# Mutational analysis of a minibinder against a Ralstonia ester cyclase protein

Target, ester cyclase protein from Ralstonia (the sequence may be one domain of it): MTFRTDRYRTFPAFPGFSFQIERMVAEGDQVAAYLVFDGEHKSGVIDGIAPAGKRLRFSLLMLLTISDGKIIEKRAHFDRMDIHRQLSGEP

Starting design, a 91-residue minibinder and the first incumbent: GISIVRLRARLESIDEDVEVEFEFDENDNLLSISIESDKGDEYTSAVDYEIYYDEDEGTYYVEIDLVLWKRVGGKRIFYLLIVNVPYDKNQ

Predicted complex (target, then binder):
Amino acid sequence: MTFRTDRYRTFPAFPGFSFQIERMVAEGDQVAAYLVFDGEHKSGVIDGIAPAGKRLRFSLLMLLTISDGKIIEKRAHFDRMDIHRQLSGEP
Amino acid sequence: GISIVRLRARLESIDEDVEVEFEFDENDNLLSISIESDKGDEYTSAVDYEIYYDEDEGTYYVEIDLVLWKRVGGKRIFYLLIVNVPYDKNQ
């Protein structure tokens, strides 16, 4: 089994999560999306935090590059400290 | 054998339902994507995916990022679907 990078493992820890798209724009072969993630931390360690069933809701910006039916590049920007506070229960 | 993942999504801005079927081979390579619209619209797609094993649940999952678009009046209108669902090998 090959694991993806730690950034991509955040989503597998939240089976049944949702993304709500707030806004999308496109230019050429690039698509930018402003998304809201909503899920429950049911498995996996995220940022050193064991699953305790905490609800996680956060916004992110994602830039996708498309070529020949494939997304060949993804860039995501989000507030990692906000995620940490939500999952740990710390202020 | 062939593994199949089916998704149903509602494109809220245009009140349209789409069903997306993904076929994977025994090596987890994507063989095909089929998109059916309840309004008969034809969509083009771009996809990125990862299949992984969740040791805590004893289950495979597939994470799929899917961009869909169609042309309206010479412009491309884009939709983004991001899902993480159980993956049953050899369905």

All structures and all effects on binding reported here were computed with a structure prediction model and its scoring of the interface; none was measured.

## 1. E50Q/Y52N

The predicted affinity class for E50Q/Y52N is essentially unaltered relative to the starting design, which remains the incumbent. Both residues lie on strand 4 of the binder. E50 has no lasting contact with the target, and neither does Q50. Y52 rests its ring against P12 of the target, a contact that the shorter, polar N52 does not make. The modelled pose also shifts, so the two complexes do not correspond residue by residue. One inference is that the single contact between Y52 and P12 contributes little in this starting pose.

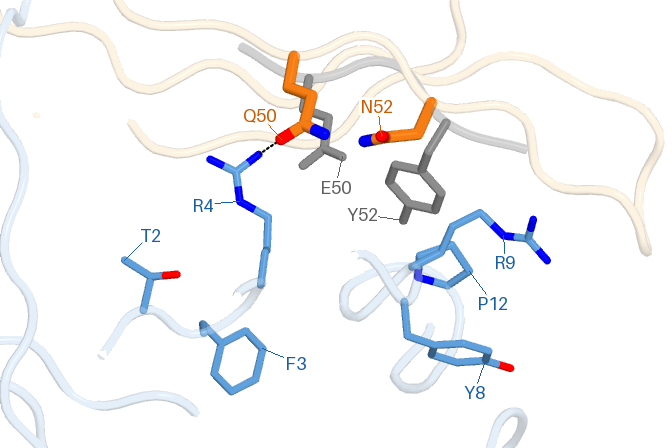
Close-up of E50Q and Y52N with target residues including F3, Y8 and P12; the old side chains are gray, the new ones orange and the target's residues blue. These views use one predicted model apiece and draw its polar contacts as dashes; the description keeps to bonds found in a majority of the models.

## 2. A46I/V67A

For the variant A46I/V67A, the expected outcome is a binder far looser than the incumbent, which is retained. In the incumbent, A46 on strand 4 sits against I66, G69 and K70 of the target, while V67 on the neighbouring strand 5 covers I66 and I71. The model finds no binding pose for the variant that it trusts, so the new contacts cannot be read. The two mutations change size in opposite directions, A46I adding bulk and V67A removing it. Either could disturb the packing around I66, and this variant does not separate them.

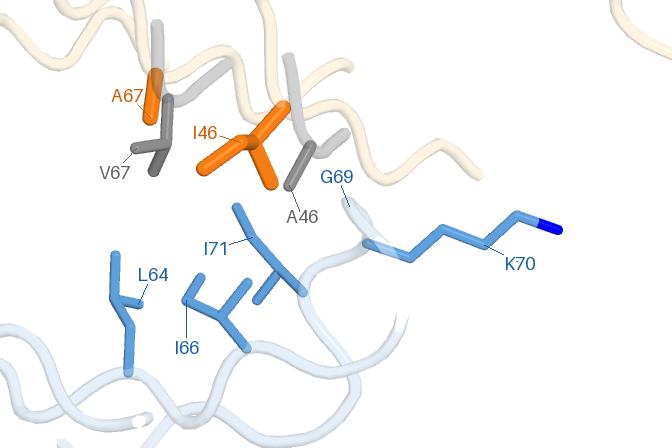
Close-up of A46I and V67A with target residues L64, I66, G69, K70 and I71.

## 3. V47L/R76L/F78K

Our model suggests that V47L/R76L/F78K hinders recognition of the target, and the incumbent stands. V47, on strand 4, forms backbone hydrogen bonds with G69 and I71 of the target. On strand 6, the side chain of R76 hydrogen-bonds to the backbone of G28, and F78 lies against A26 and V31. No reliable pose is obtained for the variant. R76L removes a polar group that can reach G28, and F78K places a positive charge where an aromatic ring met apolar side chains. Both are plausible causes of the predicted loss, but the three mutations were made together and their shares remain unknown.

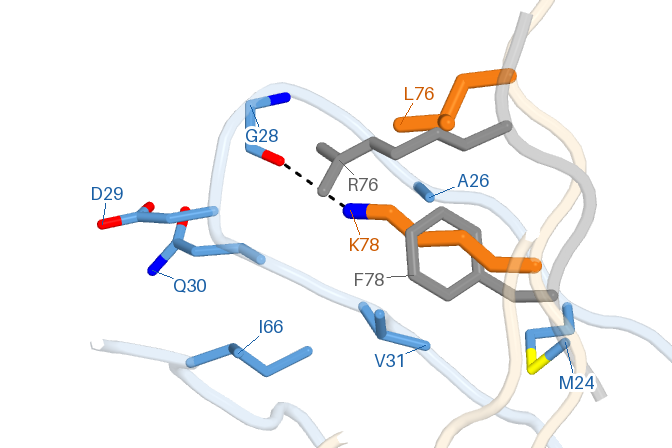
Close-up of R76L and F78K with target residues including A26, G28, D29 and V31.

## 4. D48Y/Y49F/I82E

Engineered into the incumbent, the D48Y/Y49F/I82E mutations are predicted to loosen binding to the target, and they are not carried forward. D48 on strand 4 pairs its negative charge with K74 of the target and also touches I71. Its neighbour Y49 makes no lasting contact. I82 on strand 6 is buried against F19 and M62. The model again gives no dependable pose. D48Y removes the charge that faces K74, whereas I82E introduces one among apolar side chains. The second change looks the more disruptive on chemical grounds, although this variant cannot confirm it.

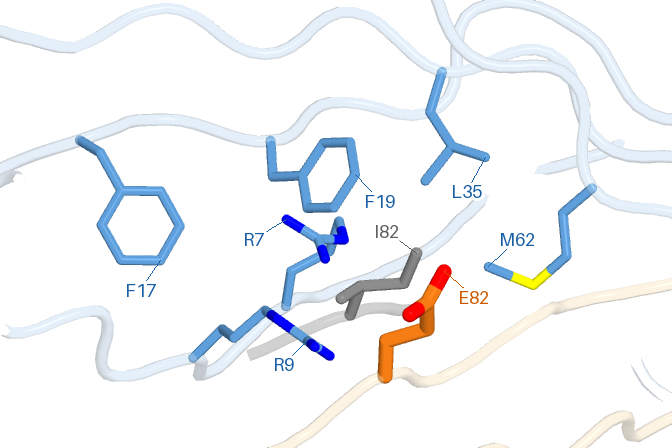
Close-up of I82E with target residues including F17, F19, L35 and M62.

## 5. Y49F/Y61V/N84Y

The complex between the target and the Y49F/Y61V/N84Y variant is predicted to bind about as tightly as the incumbent, which keeps its place. Y49 on strand 4 and Y61 on strand 5 lack lasting target contacts, and their replacements F49 and V61 do too. On strand 6, N84 touches F17, whereas Y84 moves to F11 and P12. The pose shifts, and F78 gains a contact with M24. A reasonable inference is that one set of apolar contacts is exchanged for another of similar value. The result also shows that Y49F can be accommodated, at least in this combination.

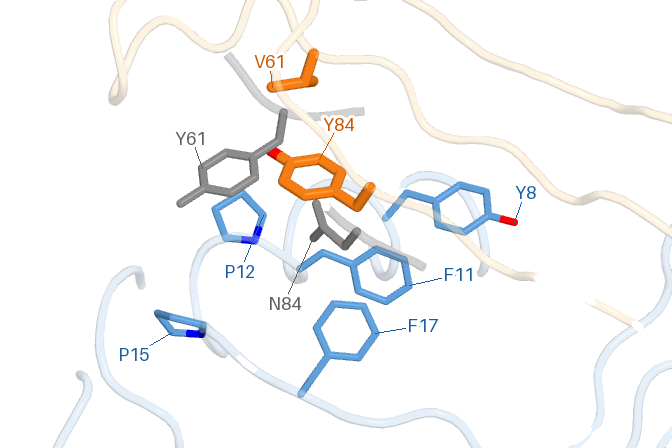
Close-up of Y61V and N84Y with target residues Y8, F11, P12, P15 and F17.

## 6. A46T

The predicted affinity class for A46T is strongly compromised, and the incumbent is kept. This mutation stands alone, so the effect belongs to position 46. The methyl group of A46 fits against I66, G69 and K70 of the target. Threonine is only modestly larger and adds a hydroxyl group, yet the model no longer settles on a credible pose. The likely reason is lack of space, which would also fit the result for A46I/V67A.

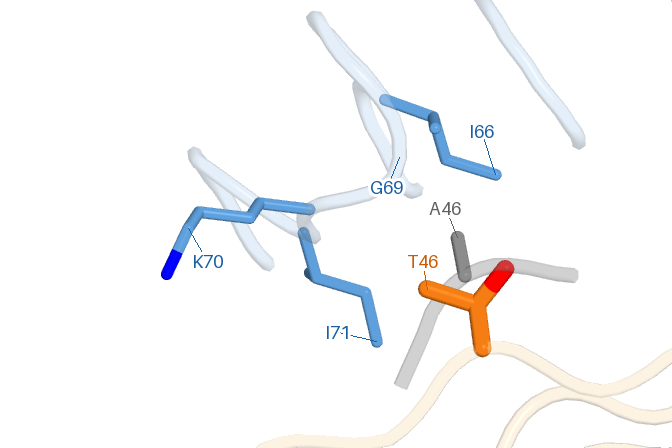
Close-up of A46T with target residues I66, G69, K70 and I71.

## 7. Y79Q

For the variant Y79Q, the expected outcome is a binder tighter than the incumbent, and Y79Q becomes the new incumbent. Position 79 is on strand 6, where both the tyrosine and the glutamine make only a marginal contact with M24 of the target. The one other recorded change is that N84, on the same strand, gains a contact with F11. These contacts do not account for the predicted gain, and its origin is left open.

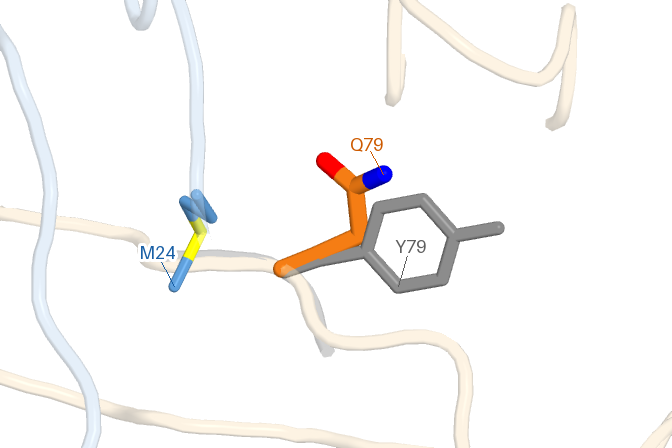
Close-up of Y79Q with target residue M24.

## 8. A46F

Our model suggests that A46F severely hinders recognition of the target, so the Y79Q design remains the incumbent. A46 occupies the same close-fitting site beside I66, G69 and K70, and phenylalanine is much the largest residue tried there. No convincing pose results. Isoleucine, threonine and phenylalanine differ in shape and polarity but are all larger than alanine, which makes size the simplest common explanation.

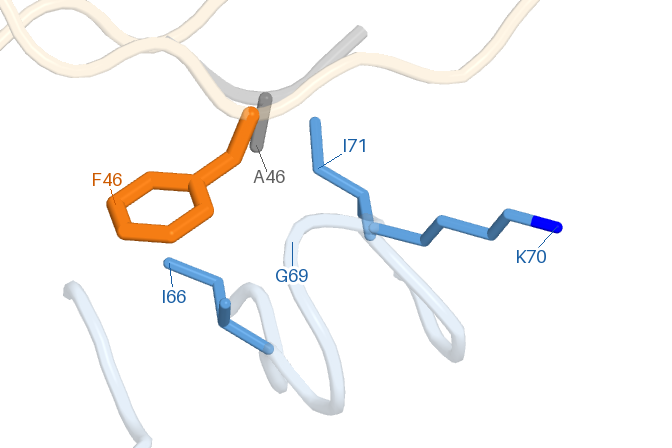
Close-up of A46F with target residues I66, G69, K70 and I71.

## 9. D48T

Engineered into the incumbent, the D48T mutation is predicted to roughly preserve binding to the target; the incumbent is unchanged. D48 now forms salt bridges with both R7 and K74 of the target and touches I71. T48 has no charge and retains only the contact with I71. Elsewhere, D65 on strand 5 comes to rest against K74. The charge pairs of D48 therefore appear dispensable in this model, perhaps because they lie where water can compensate for their loss.

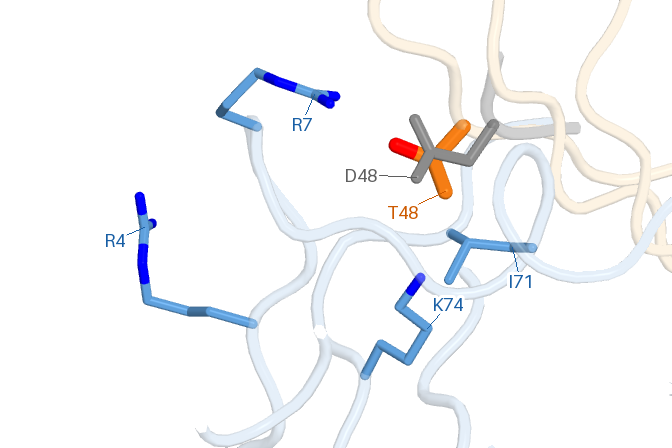
Close-up of D48T with target residues R4, R7, I71 and K74.

## 10. E63F/D65I

The complex between the target and the E63F/D65I variant is predicted to bind more tightly than the incumbent, and this variant takes its place. Both residues are on strand 5. E63 contacts R7 and F11 and forms a salt bridge with R7, whereas F63 lies against F11, F17 and F19. D65 forms salt bridges with R7 and K74, whereas I65 covers M62. The pose shifts as well: Y52 reaches F17, D54 reaches P15 and R76 forms a salt bridge with D29, while V47 loses its backbone hydrogen bonds with G69 and I71, and V67 loses I71. The inference is that apolar side chains suit this phenylalanine-rich surface better than acidic ones, even at the cost of salt bridges. The two mutations are not separated.

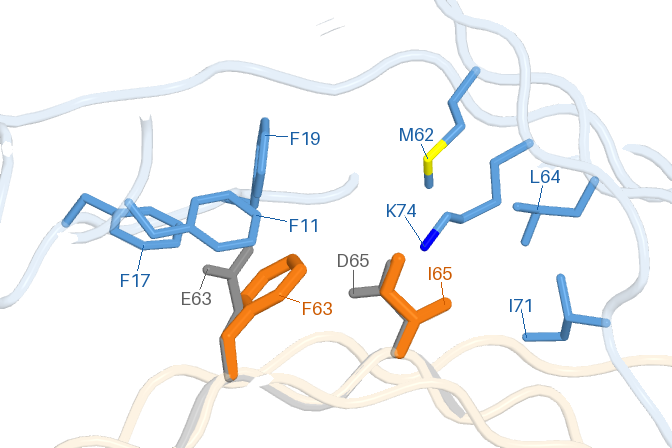
Close-up of E63F and D65I, with the old binder laid onto the new pose, and target residues including F11, F17, F19 and M62.

## 11. F63A

The predicted affinity class for F63A is nearly unaltered, and the incumbent is retained. F63 touches F11, F17 and F19 of the target; A63 keeps only F17. Removing the whole ring thus costs little in the model, which suggests that the ring itself is not essential. Alanine is still apolar, so the result is compatible with a benefit from removing the charge of E63.

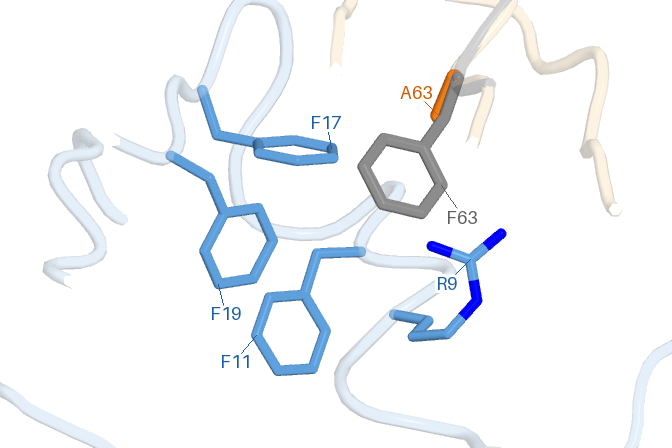
Close-up of F63A with target residues R9, F11, F17 and F19.

## 12. E50Q/I82E

For the variant E50Q/I82E, the expected outcome is a binder far looser than the incumbent, which stands. In the present pose E50 contacts R7, Y8 and F11 and forms a salt bridge with R7; Q50 keeps Y8 and F11 but loses R7. I82 lies against F19, I21 and L35, and E82 loses L35. A carboxylate among these apolar side chains is a likely liability, as in D48Y/Y49F/I82E. The lost salt bridge may also contribute, since the mutations were made together.

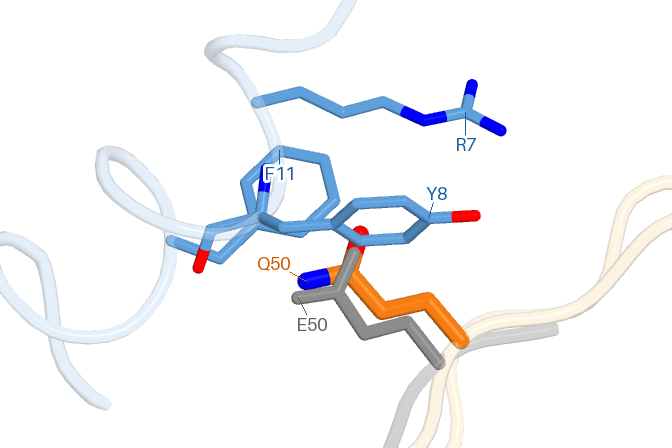
Close-up of E50Q with target residues R7, Y8 and F11.

## 13. V62P/F63L

Our model suggests that V62P/F63L strongly hinders recognition of the target, and the incumbent is kept. Neither V62 nor P62 has a lasting target contact. F63 touches F11, F17 and F19, while L63 retains only F11. Contacts are also lost between Y52 and F17, D54 and P15, and I82 and I21, although V47 regains a backbone hydrogen bond with I71 and I65 gains K74. Because F63A is tolerated, the loss of the ring alone is an unlikely cause. Proline, which lacks a backbone NH and fits poorly within a strand, is the more natural suspect, though it is not isolated here.

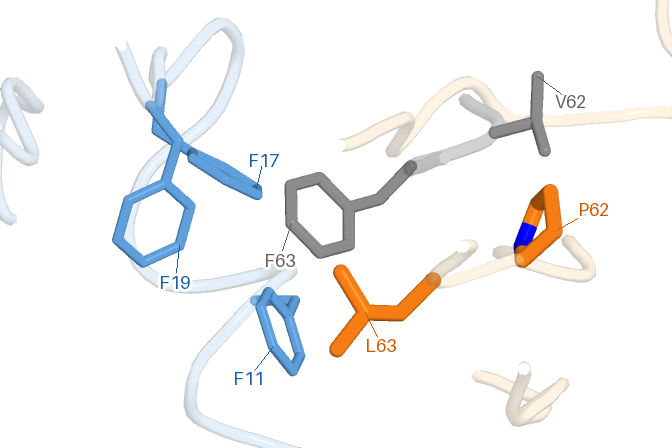
Close-up of V62P and F63L with target residues F11, F17 and F19.

## 14. Y61H/I82V

Engineered into the incumbent, the Y61H/I82V mutations are predicted to loosen binding to the target, and the incumbent remains. Y61 on strand 5 now touches G16, a contact that H61 does not make. On strand 6, I82 reaches F19, I21 and L35, whereas V82 reaches only F19. Valine is one methylene shorter and probably fills this apolar site less completely. The loss at position 61 may add to the effect.

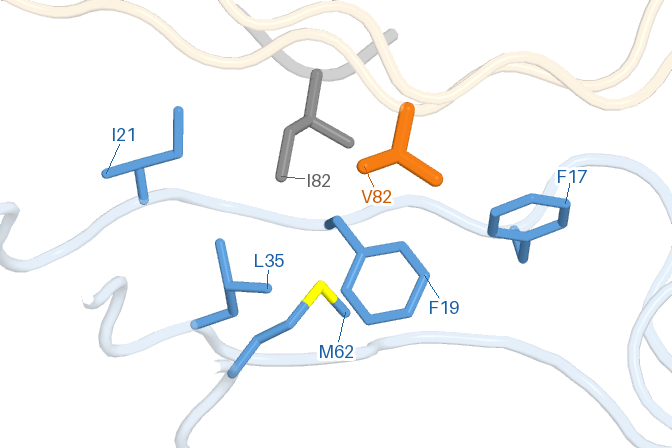
Close-up of I82V with target residues F17, F19, I21, L35 and M62.

## 15. Q79F/V85E/K89P

The complex between the target and the Q79F/V85E/K89P variant is predicted to bind about as tightly as the incumbent, so no change is adopted. Q79 and F79 both make only slight contact with M24. Position 85, near the end of strand 6, and position 89, in the loop beyond it, have no lasting target contact before or after mutation. The one recorded gain is a salt bridge between E57 of the binder and K42 of the target. With so little altered at the interface, a near-neutral result is unsurprising.

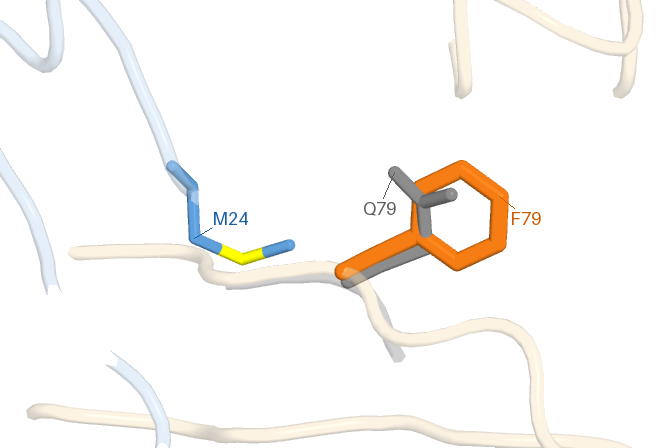
Close-up of Q79F with target residue M24.

## 16. L68Y/F78Y/Q79F

The predicted affinity class for L68Y/F78Y/Q79F is improved, and this variant becomes the incumbent. Position 68, on strand 5, has no lasting target contact with either residue, and F79 touches M24 as slightly as Q79 does. The clearest change is at position 78: F78 lies against A26 and V31, whereas Y78 lies against A26 and E27 and its side chain hydrogen-bonds to the backbone of G28. V47 also regains its backbone hydrogen bonds with G69 and I71, and E57 pairs with K42. Tyrosine plausibly helps by keeping an aromatic ring while adding a hydroxyl group, but the three mutations are not separated.

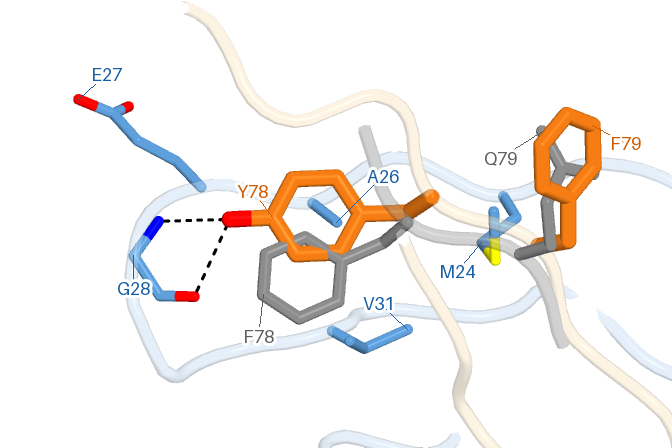
Close-up of F78Y and Q79F with target residues M24, A26, E27, G28 and V31.

## The final design and what this target favors

The last incumbent is the best design overall, and it is predicted to bind far more tightly than the starting design. It differs from the start by E63F, D65I, L68Y, F78Y and Y79F, the last reached by way of glutamine.

Final design: GISIVRLRARLESIDEDVEVEFEFDENDNLLSISIESDKGDEYTSAVDYEIYYDEDEGTYYVFIILVYWKRVGGKRIYFLLIVNVPYDKNQ

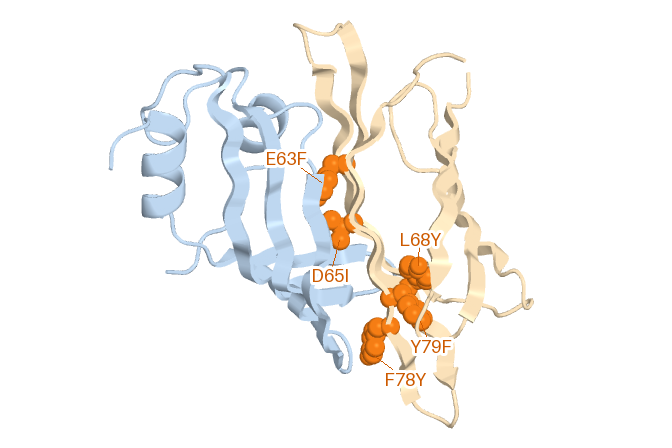
The whole final complex, with the target in pale blue, the binder in pale orange and the side chains that differ from the start shown as orange spheres.

The predictions favor a binder that presents strands 4, 5 and 6 to the target, each with its own demands. On strand 4, position 46 should stay alanine: every larger residue tried beside I66, G69 and K70 is predicted to be far worse, two of them as single mutations. V47 next to it bonds through its backbone to G69 and I71, a useful but not indispensable feature, since one predicted gain arises without it. At position 48 a negative charge can pair with R7 and K74, yet threonine serves about as well.

On strand 5, positions 63 and 65 favor apolar side chains over acidic ones facing F11, F17, F19 and the M62 to I71 region, with the caveat that the two were changed together. A large ring at 63 is not shown to be necessary. Proline at 62 is best avoided, though its effect was not isolated.

On strand 6, position 82 favors isoleucine against F19, I21 and L35; glutamate and valine both accompany predicted losses, always alongside other mutations. Position 78 favors an aromatic residue, with tyrosine able to reach the backbone of G28, and lysine is a poor prospect. R76 is worth keeping for its contacts with G28 and D29, although its only replacement was tested in company. Position 79 affects the predictions in ways its slight contact with M24 does not explain, so it offers no firm rule.